The target is a Mov34/MPN/PAD-1 family protein from Gammaproteobacteria, possibly a single domain of it. The site combines a helix bearing aromatic, aliphatic and acidic side chains with the loop that follows it and nearby strand residues.

Target sequence: IGKHILLTMNRIWISEELVDTIITEIVSYAPLETGGAFFGYQAENNDIVITHLISSGPKAKHKKFSFEPDQEYQLSQMEIIYYENEGRLSYLGDWHSHPVSSP

The binder is an antibody Fv, numbered sequentially along each chain. No experimental data stand behind the structures or binding outcomes given here; both are predictions.

Starting design: VH: EVQLVESGGGLVQPGGSLRLSCAASEFTVSSYAMSWVRQAPGKGLEWVSVILTSGNTYYADSVKGRFTISRDSSKNTLYLQMNSLRAEDTAVYYCARIEFPPRFAYWGQGTLVTVSS VL: DIQMTQPPSPLFASVGDRVTITCRASQSISNKLAWYQQKPGKAPKLLIYKASTLQSGVPSRFSGSGSETEFTLTISSLQPDDFATYYCQQYRGLPTTFGQGTKVEIK

Folding the sequences together gives this model.
């Protein structure tokens, strides 16, 4: 036994409430695409903890096969969350839906 | 090119007031978080205040209650209203545009405020 | 408040030298650290953010490293244009704070 490859697994933690929010958003916009951003932190063990969702925003463009977020709205929300949490939280990534799989 | 031009500095007595202006060009002032940073003569940099794209404002403890940051989108201008000025407020005042997360990517040339009898 | 400490000024160097400037945070700031260059009578210029990411337009001889509490700005081969004062800044939270500055002067 000469070699071992250790793959570091990052777990992602998200509350059931936030998951329900995402599901509700997807259902409300189907068959149009929607999306949002994840905000939170990386724990010392490299786990990712999602603490906030940032919605698509009021000027987002929702189409059957594309999605364009309201970038100004999202930036404003990211700033508020960052400053109100003393910089402990940051942008983690995006999500978006693909509710139509076929014509 | 992005430009920031401060004005309104000068000599003022302790207890006095002064309003600084920062005219922005090549971007809309309300589309970015904007900040004031000062530098006392021969000293380092000290953050003073920020206004976020939302309009929320935050201040250094040394200026809370005396300074007010604001902006006017019609004039594309950032302001710092300074009241109850003290000798320790003497500094070059810079306005800066924040790139998120908050670092100061663009700076004006600065305007000098001297608080002295 | 998070205090940022830089070494005593000035730091004497010659053109062509490898110059290393350190910055220490009083508590962990992750990688929320920026470096600025300032010349007399001029505004600061952003060089590096996220501890090691080079700002657009900054020469590749500048580099940054470190995390948590210990950070380093390196100039691989000092040029005449690099004689200036260098500040580190933490932006983990408010108030954002700067080191006292390290002035690089000609030997």
């Amino acid at each position: 036994i000469g070699k071992h490859i250790l793959l570091t697994m990052n777990r992602i933690w998200i509350s059931e409430e936030l998951v329900d929010t995402i599901i509700t958003e997807i259902v409300s916009y189907a068959p149009l695409e929607t999306g949002g951003a994840f905000f939170g932190y990386q724990a010392e063990n490299n786990d990712i903890v999602i603490t906030h969702l940032i919605s698509s925003g009021p000027k987002a463009k929702h189409k059957k096969f594309s999605f364009e977020p309201d970038q100004e709205y999202q930036l404003s929300q990211m700033e508020i969350i960052y400053y109100e949490n003393e910089g402990r939280l940051s942008y983690l990534g995006d999500w978006h839906s693909h509710p139509v799989s076929s014509p | 090119e992005v430009q920031l031009v401060e004005s309104g500095g000068g000599l003022v007595q302790p207890g006095g007031s002064l309003r600084l202006s920062c005219a922005a060009s090549e971007f809309t002032v309300s589309s970015y978080a904007m900040s004031w940073v000062r530098q006392a003569p021969g000293k380092g940099l000290e953050w003073v205040s920020v206004i976020l794209t939302s309009g929320n404002t935050y201040y250094a403890d040394s200026v809370k209650g005396r300074f007010t940051i604001s902006r006017d989108s019609s004039k594309n201008t950032l302001y710092l209203q300074m009241n109850s000025l003290r000798a320790e407020d003497t500094a070059v005042y810079y306005c800066a545009r924040i790139e998120f997360p908050p670092r100061f990517a663009y700076w004006g040339q600065g305007t000098l405020v001297t608080v002295s009898s | 408040d998070i205090q940022m400490t830089q070494p005593p000024s000035p730091l004497f160097a010659s053109v062509g030298d490898r110059v290393t400037i350190t910055c220490r945070a009083s508590q962990s700031i992750s990688n929320k650290l920026a470096w600025y260059q300032q010349k007399p009578g001029k505004a600061p210029k952003l060089l590096i953010y996220k501890a090691s990411t080079l700002q657009s337009g900054v020469p590749s001889r500048f580099s940054g490293s470190g995390s948590e509490t210990e950070f380093t700005l390196t100039i691989s081969s000092l040029q005449p244009d690099d004689f200036a004062t260098y500040y580190c800044q933490q932006y983990r939270g408010l108030p954002t704070t700067f080191g006292q500055g390290t002035k690089v002067e000609i030997k």

At the start, heavy-chain F100 lies against target L75, M78, E79 and Y82, while heavy-chain T53 hydrogen-bonds to target E79. Heavy-chain V50, L52, Y58 and P102 gather around target Y83, together with light-chain L94.

## Mutant 1: heavy-chain T53->H

The predicted verdict on heavy-chain T53->H is detrimental, relative to the starting design. This CDR-H2 threonine rests on target E79 and hydrogen-bonds to it through both backbone and side chain. The mutant cannot be placed reliably on the target, but an imidazole ring probably cannot reproduce the geometry of the short hydroxyl-bearing side chain.

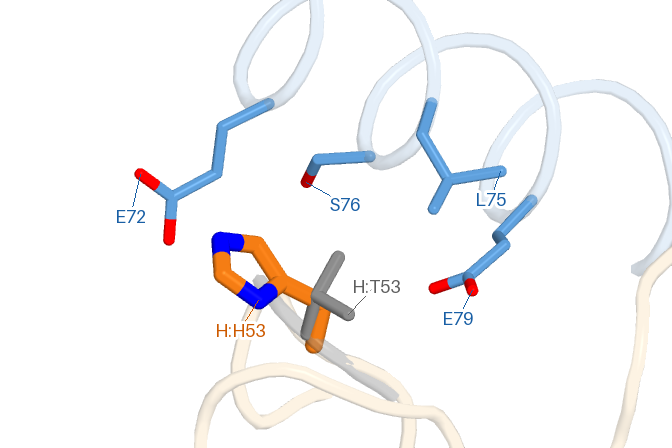
Heavy-chain T53->H beside target E72, L75, S76 and E79, with the old side chain gray, the new one orange and target residues blue. Only one of the repeated predictions is pictured each time, with dashes for its possible hydrogen bonds; a bond that most other predictions lack is treated as absent in the text.

## Mutant 2: heavy-chain S54->D + light-chain S30->I

Under heavy-chain S54->D + light-chain S30->I, interaction with the target is expected to be strongly disfavoured. Heavy-chain S54 sits against target I80, whereas light-chain S30 has no stable contact. The mutant yields no trustworthy complex. A carboxylate beside a hydrophobic residue is a plausible liability, though this pair alone cannot assign the blame.

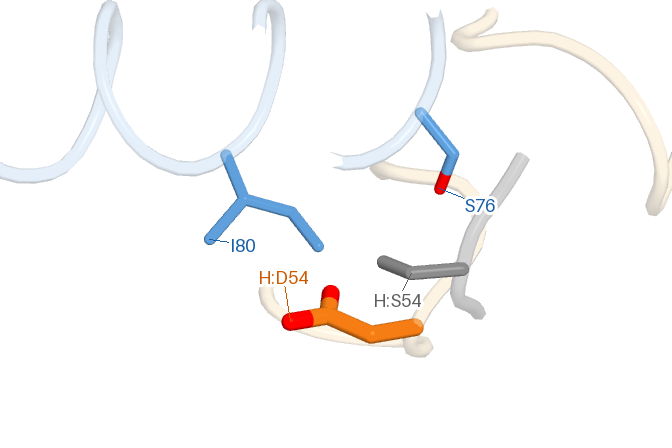
Heavy-chain S54->D with target S76 and I80.

## Mutant 3: light-chain S30->I

Applied alone to the starting design, light-chain S30->I is predicted to be beneficial for binding, and this mutant becomes the running best. Neither residue makes a lasting contact from this CDR-L1 position, so the contacts do not explain the gain. The result points to the aspartate as the problem in the preceding pair.

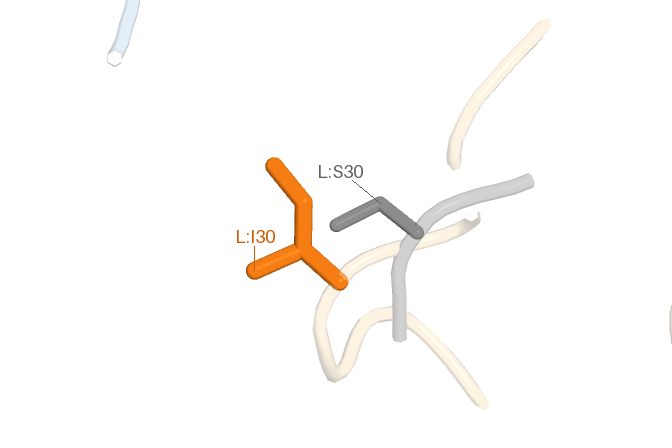
Light-chain S30->I, with no target residue near enough to draw.

## Mutant 4: heavy-chain F100->L + light-chain L94->D

For heavy-chain F100->L + light-chain L94->D, the computed verdict is severely detrimental. In the running best, the phenylalanine covers the target helix, and the leucine touches target Y83 and E86, with a main-chain hydrogen bond to the latter. No dependable binding geometry emerges for the mutant. Losing the ring could be costly, as could placing an acid beside target E86.

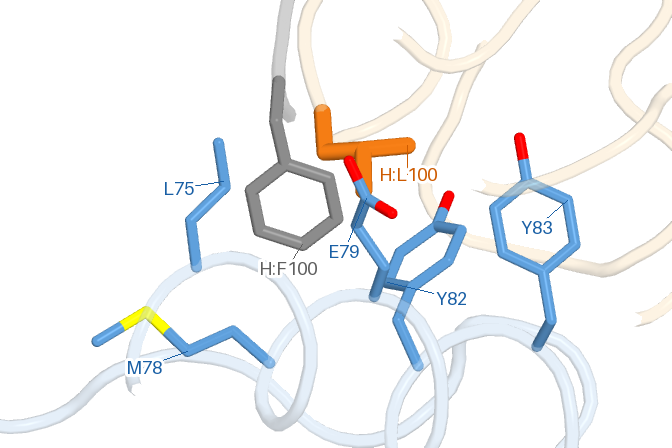
Heavy-chain F100->L, laid onto the earlier design's pose, with target L75, M78, E79, Y82 and Y83.

## Mutant 5: heavy-chain V29->I + light-chain R92->Y

With heavy-chain V29->I + light-chain R92->Y, binding is predicted to be disfavoured. Heavy-chain position 29 has no consistent contact before or after. Light-chain R92 leans on target R88 and hydrogen-bonds to its backbone despite their like charges, while tyrosine only grazes target Y82, G87 and R88. The lost hydrogen bond may matter, but the two edits are not separated here.

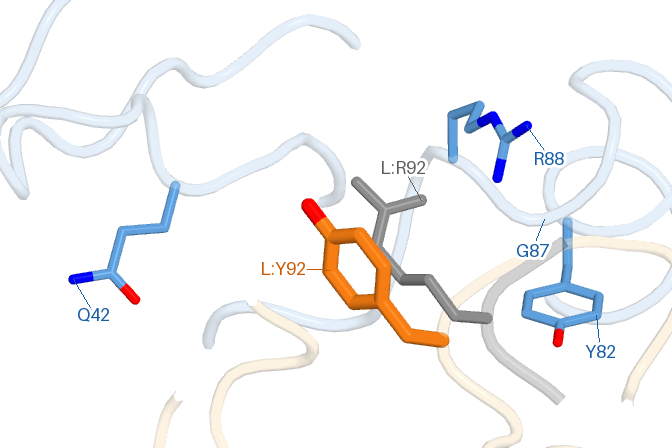
Light-chain R92->Y with target Q42, Y82, G87 and R88.

## Mutant 6: heavy-chain S54->A

Applied to the running best, heavy-chain S54->A is predicted to be detrimental to binding. Serine rests against target I80, but alanine merely brushes target S76, E79 and I80. Elsewhere, heavy-chain V50 leaves target Y83, and light-chain L94 loses its packing and hydrogen bond with target E86, although light-chain R92 gains a main-chain bond to target G87. Removing one hydroxyl appears to shift how the whole Fv sits.

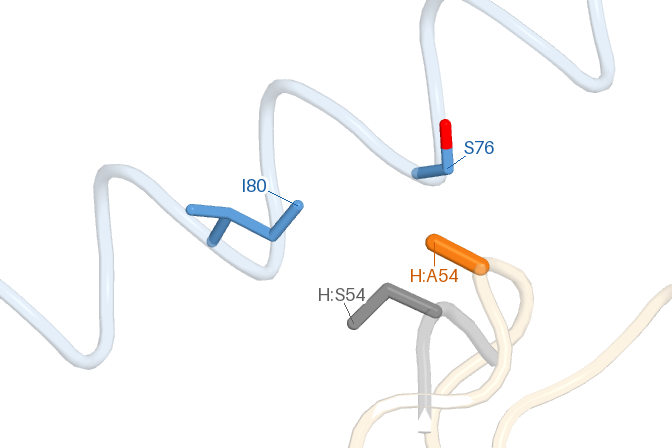
Heavy-chain S54->A with target S76 and I80.

## Mutant 7: light-chain R92->Y

The modelled verdict on light-chain R92->Y alone is detrimental. Tyrosine still lies against target R88 and removes the like-charge pairing, but it gives up the hydrogen bond to that residue's backbone. Relief of repulsion is apparently insufficient when a bulky ring takes the arginine's place.

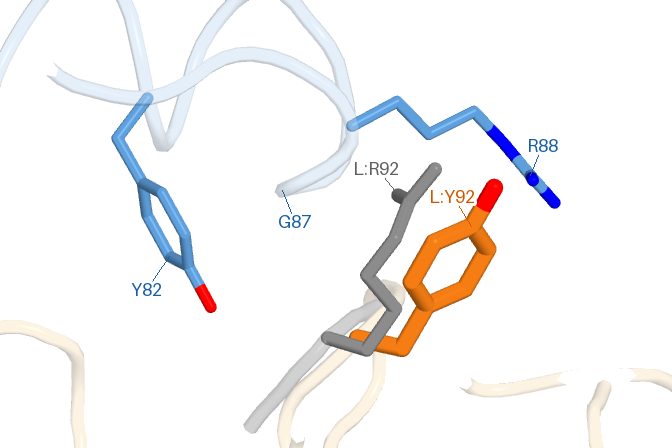
Light-chain R92->Y with target Y82, G87 and R88.

## Mutant 8: light-chain G93->Y

Under light-chain G93->Y, interaction is expected to be heavily disfavoured. The glycine lightly touches target E86 and G87, and the mutant has no reliable placement. There may be no room for a ring where CDR-L3 meets the target loop, or the backbone may need a conformation that glycine adopts more easily.

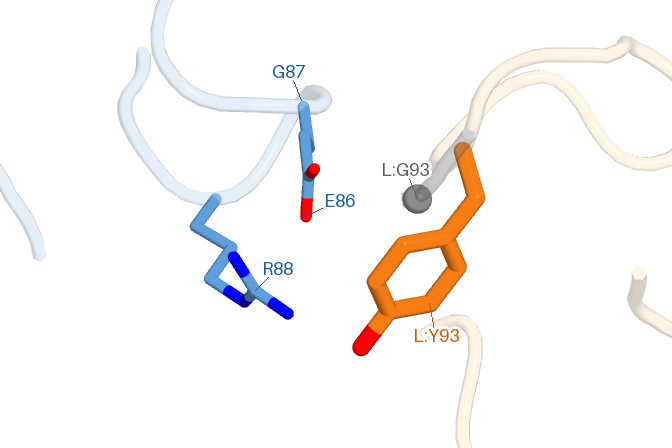
Light-chain G93->Y with target E86, G87 and R88.

## Mutant 9: light-chain R92->G

In this binder, light-chain R92->G is predicted to be highly beneficial for binding, and it joins light-chain S30->I in the running best. Arginine's packing, hydrogen bond and charge conflict with target R88 give way to glancing contacts with target Y82, G87 and R88. Light-chain L94 also gains contact with target Y82. Since tyrosine removes the charge too, glycine's advantage probably involves its small size or flexibility, which may let the loop settle.

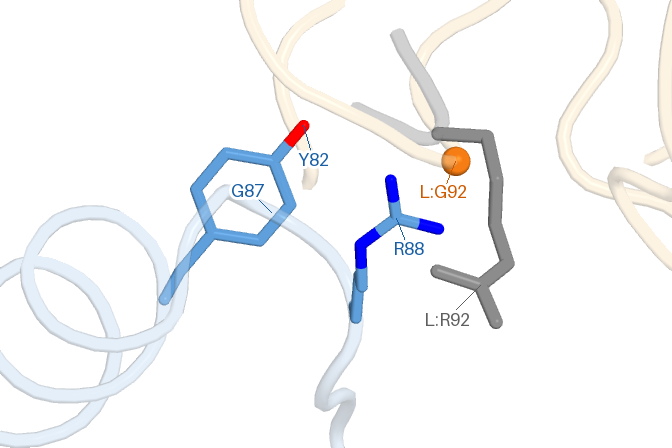
Light-chain R92->G with target Y82, G87 and R88.

## Mutant 10: light-chain K32->N

The predicted verdict on light-chain K32->N is inconsequential, and the edit is not kept. Lysine just reaches target S90, while the shorter asparagine has no regular partner on the target. So marginal a contact seems to contribute little.

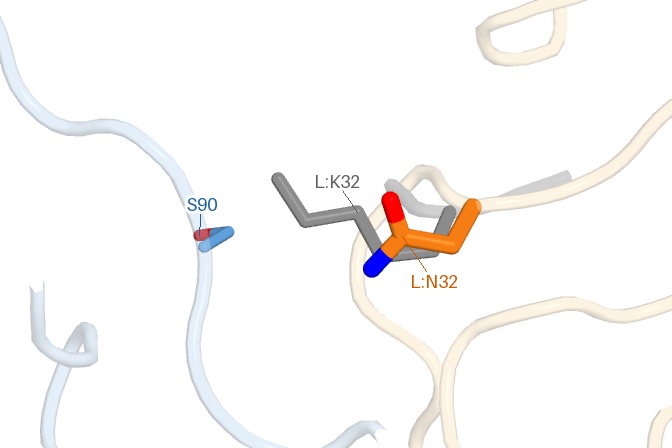
Light-chain K32->N with target S90.

## Mutant 11: heavy-chain F100->S

With heavy-chain F100->S, binding is computed to be strongly disfavoured. In the running best, this CDR-H3 ring spans target F39, L75, M78, E79 and Y82. The mutant gives no credible complex, consistent with a small polar side chain being unable to cover this largely hydrophobic patch.

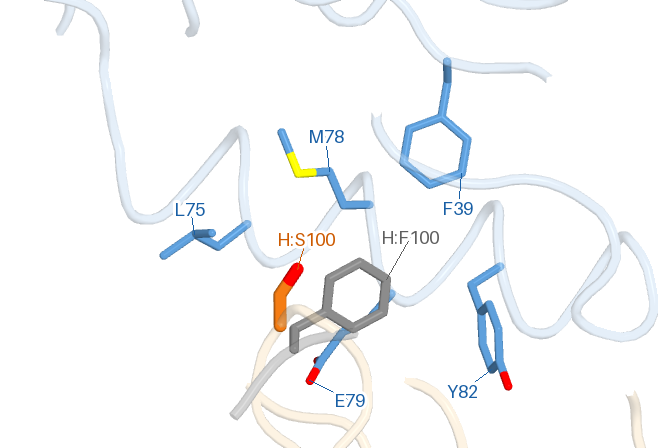
Heavy-chain F100->S with target F39, L75, M78, E79 and Y82.

## Mutant 12: heavy-chain S54->M

Applied to the running best, heavy-chain S54->M is predicted to weaken binding. Methionine keeps serine's contact with target I80 and adds target S76, so the contacts alone do not account for the loss. As with alanine, the missing hydroxyl may be responsible.

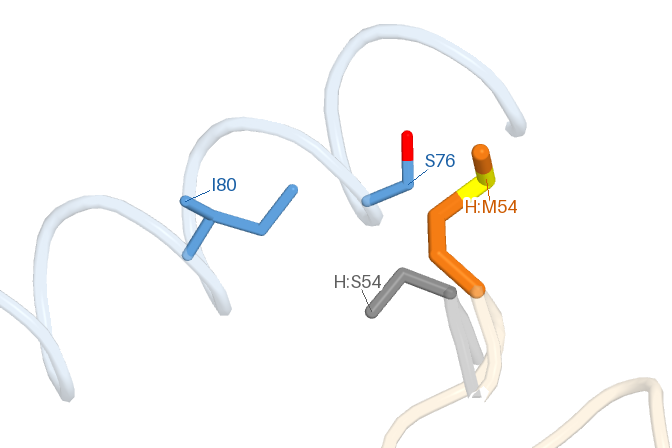
Heavy-chain S54->M with target S76 and I80.

## Mutant 13: heavy-chain T53->M + F100->I

For heavy-chain T53->M + F100->I, the computed verdict is detrimental. Methionine spreads over target E72, L75, S76 and E79, keeping the backbone hydrogen bond to E79 but losing the side-chain one. Isoleucine retains only target L75 and M78 from the phenylalanine's patch. Either loss could outweigh the added contacts, which include a hydrogen bond from light-chain K32 to target S90.

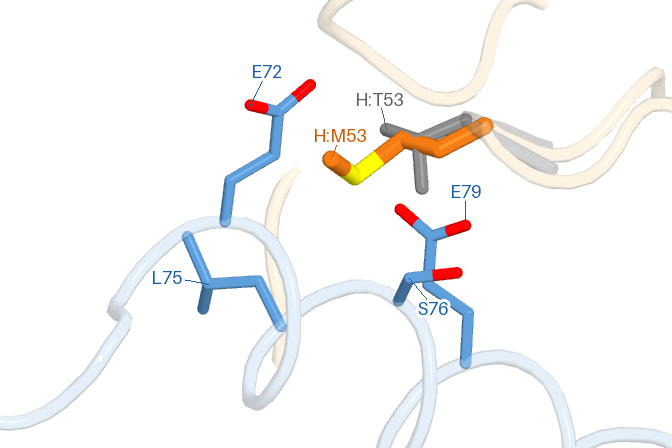
Heavy-chain T53->M with target E72, L75, S76 and E79.

## Mutant 14: heavy-chain S54->D

Under heavy-chain S54->D alone, interaction is expected to be disfavoured. Aspartate still touches target I80, but heavy-chain L52 loses contact with target E79, and heavy-chain T53 loses its hydrogen bonds to that glutamate. New bonds from heavy-chain T53 to target S76 and light-chain K32 to target S90 do not compensate. The added negative charge may push CDR-H2 away from target E79.

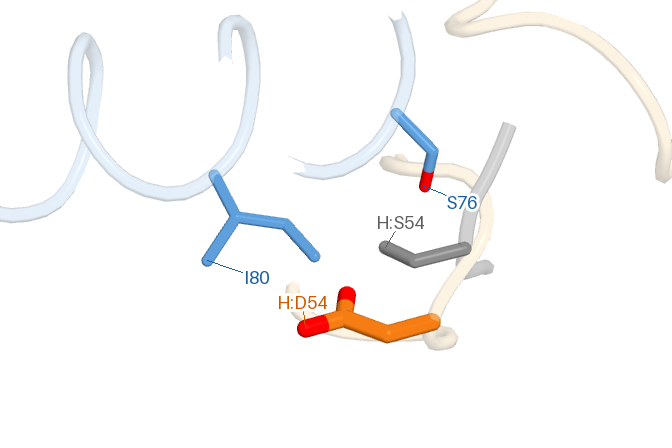
Heavy-chain S54->D with target S76 and I80.

## Mutant 15: heavy-chain I98->T + light-chain T96->L

Applied together, heavy-chain I98->T + light-chain T96->L are predicted to be beneficial for binding, and both enter the running best. Heavy-chain position 98 skims target Y83 before and after. The new light-chain leucine makes a faint contact with target Y82 that threonine lacks, while light-chain L94 loses its contact there. These small changes do not clearly explain the gain, and neither edit can be credited alone.

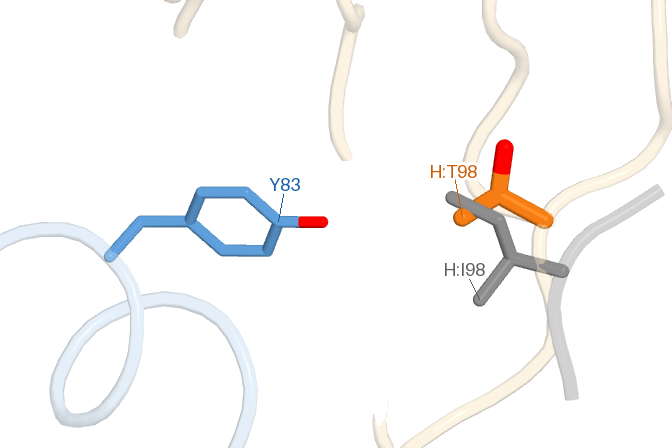
Heavy-chain I98->T with target Y83.

## The resulting design

The best design overall is mutant 15, carrying heavy-chain I98->T and light-chain S30->I + R92->G + T96->L. It is predicted to bind far better than the start.

Final design: VH: EVQLVESGGGLVQPGGSLRLSCAASEFTVSSYAMSWVRQAPGKGLEWVSVILTSGNTYYADSVKGRFTISRDSSKNTLYLQMNSLRAEDTAVYYCARTEFPPRFAYWGQGTLVTVSS VL: DIQMTQPPSPLFASVGDRVTITCRASQSIINKLAWYQQKPGKAPKLLIYKASTLQSGVPSRFSGSGSETEFTLTISSLQPDDFATYYCQQYGGLPLTFGQGTKVEIK

Its interface is modelled with confidence. The starting heavy-chain contacts with the helix persist, and light-chain I30 now rests against target Q42.

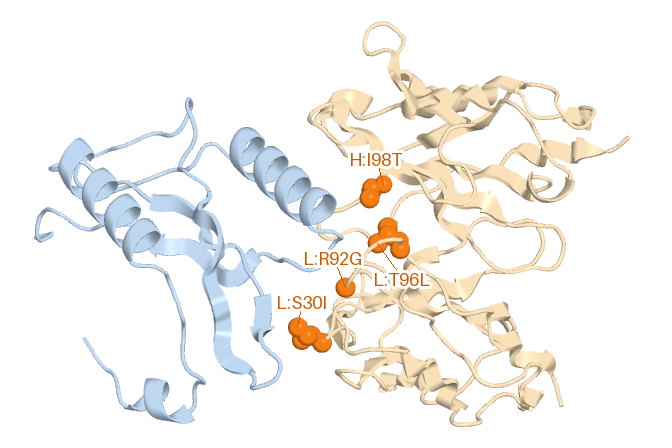
The whole final complex, with the target pale blue, the binder pale orange and side chains that differ from the start as orange spheres.

## What the target asks of a binder

On the helix, the predictions favour a broad aromatic side chain at heavy-chain 100, covering target F39, L75, M78 and Y82. They favour small hydroxyl-bearing residues in CDR-H2, with heavy-chain T53 bonding to target E79 and heavy-chain S54 beside target I80. Heavy-chain V50, L52, Y58 and P102 supply the packing around target Y83, although alternatives there are untested.

At the target loop, the predictions favour glycines at light-chain 92 and 93, flanked by the backbone hydrogen bonds of light-chain Y91 to target Y82 and light-chain L94 to target E86. Light-chain I30 and the pair of heavy-chain T98 and light-chain L96 are also favoured, for less evident reasons.

They disfavour an acid at heavy-chain 54, loss of the ring at heavy-chain 100, and bulky residues at light-chain 92 or 93, including arginine facing target R88. Extra contact alone is a poor guide, since mutants with longer side chains in CDR-H2 can touch more of the helix there and still be predicted to bind less well.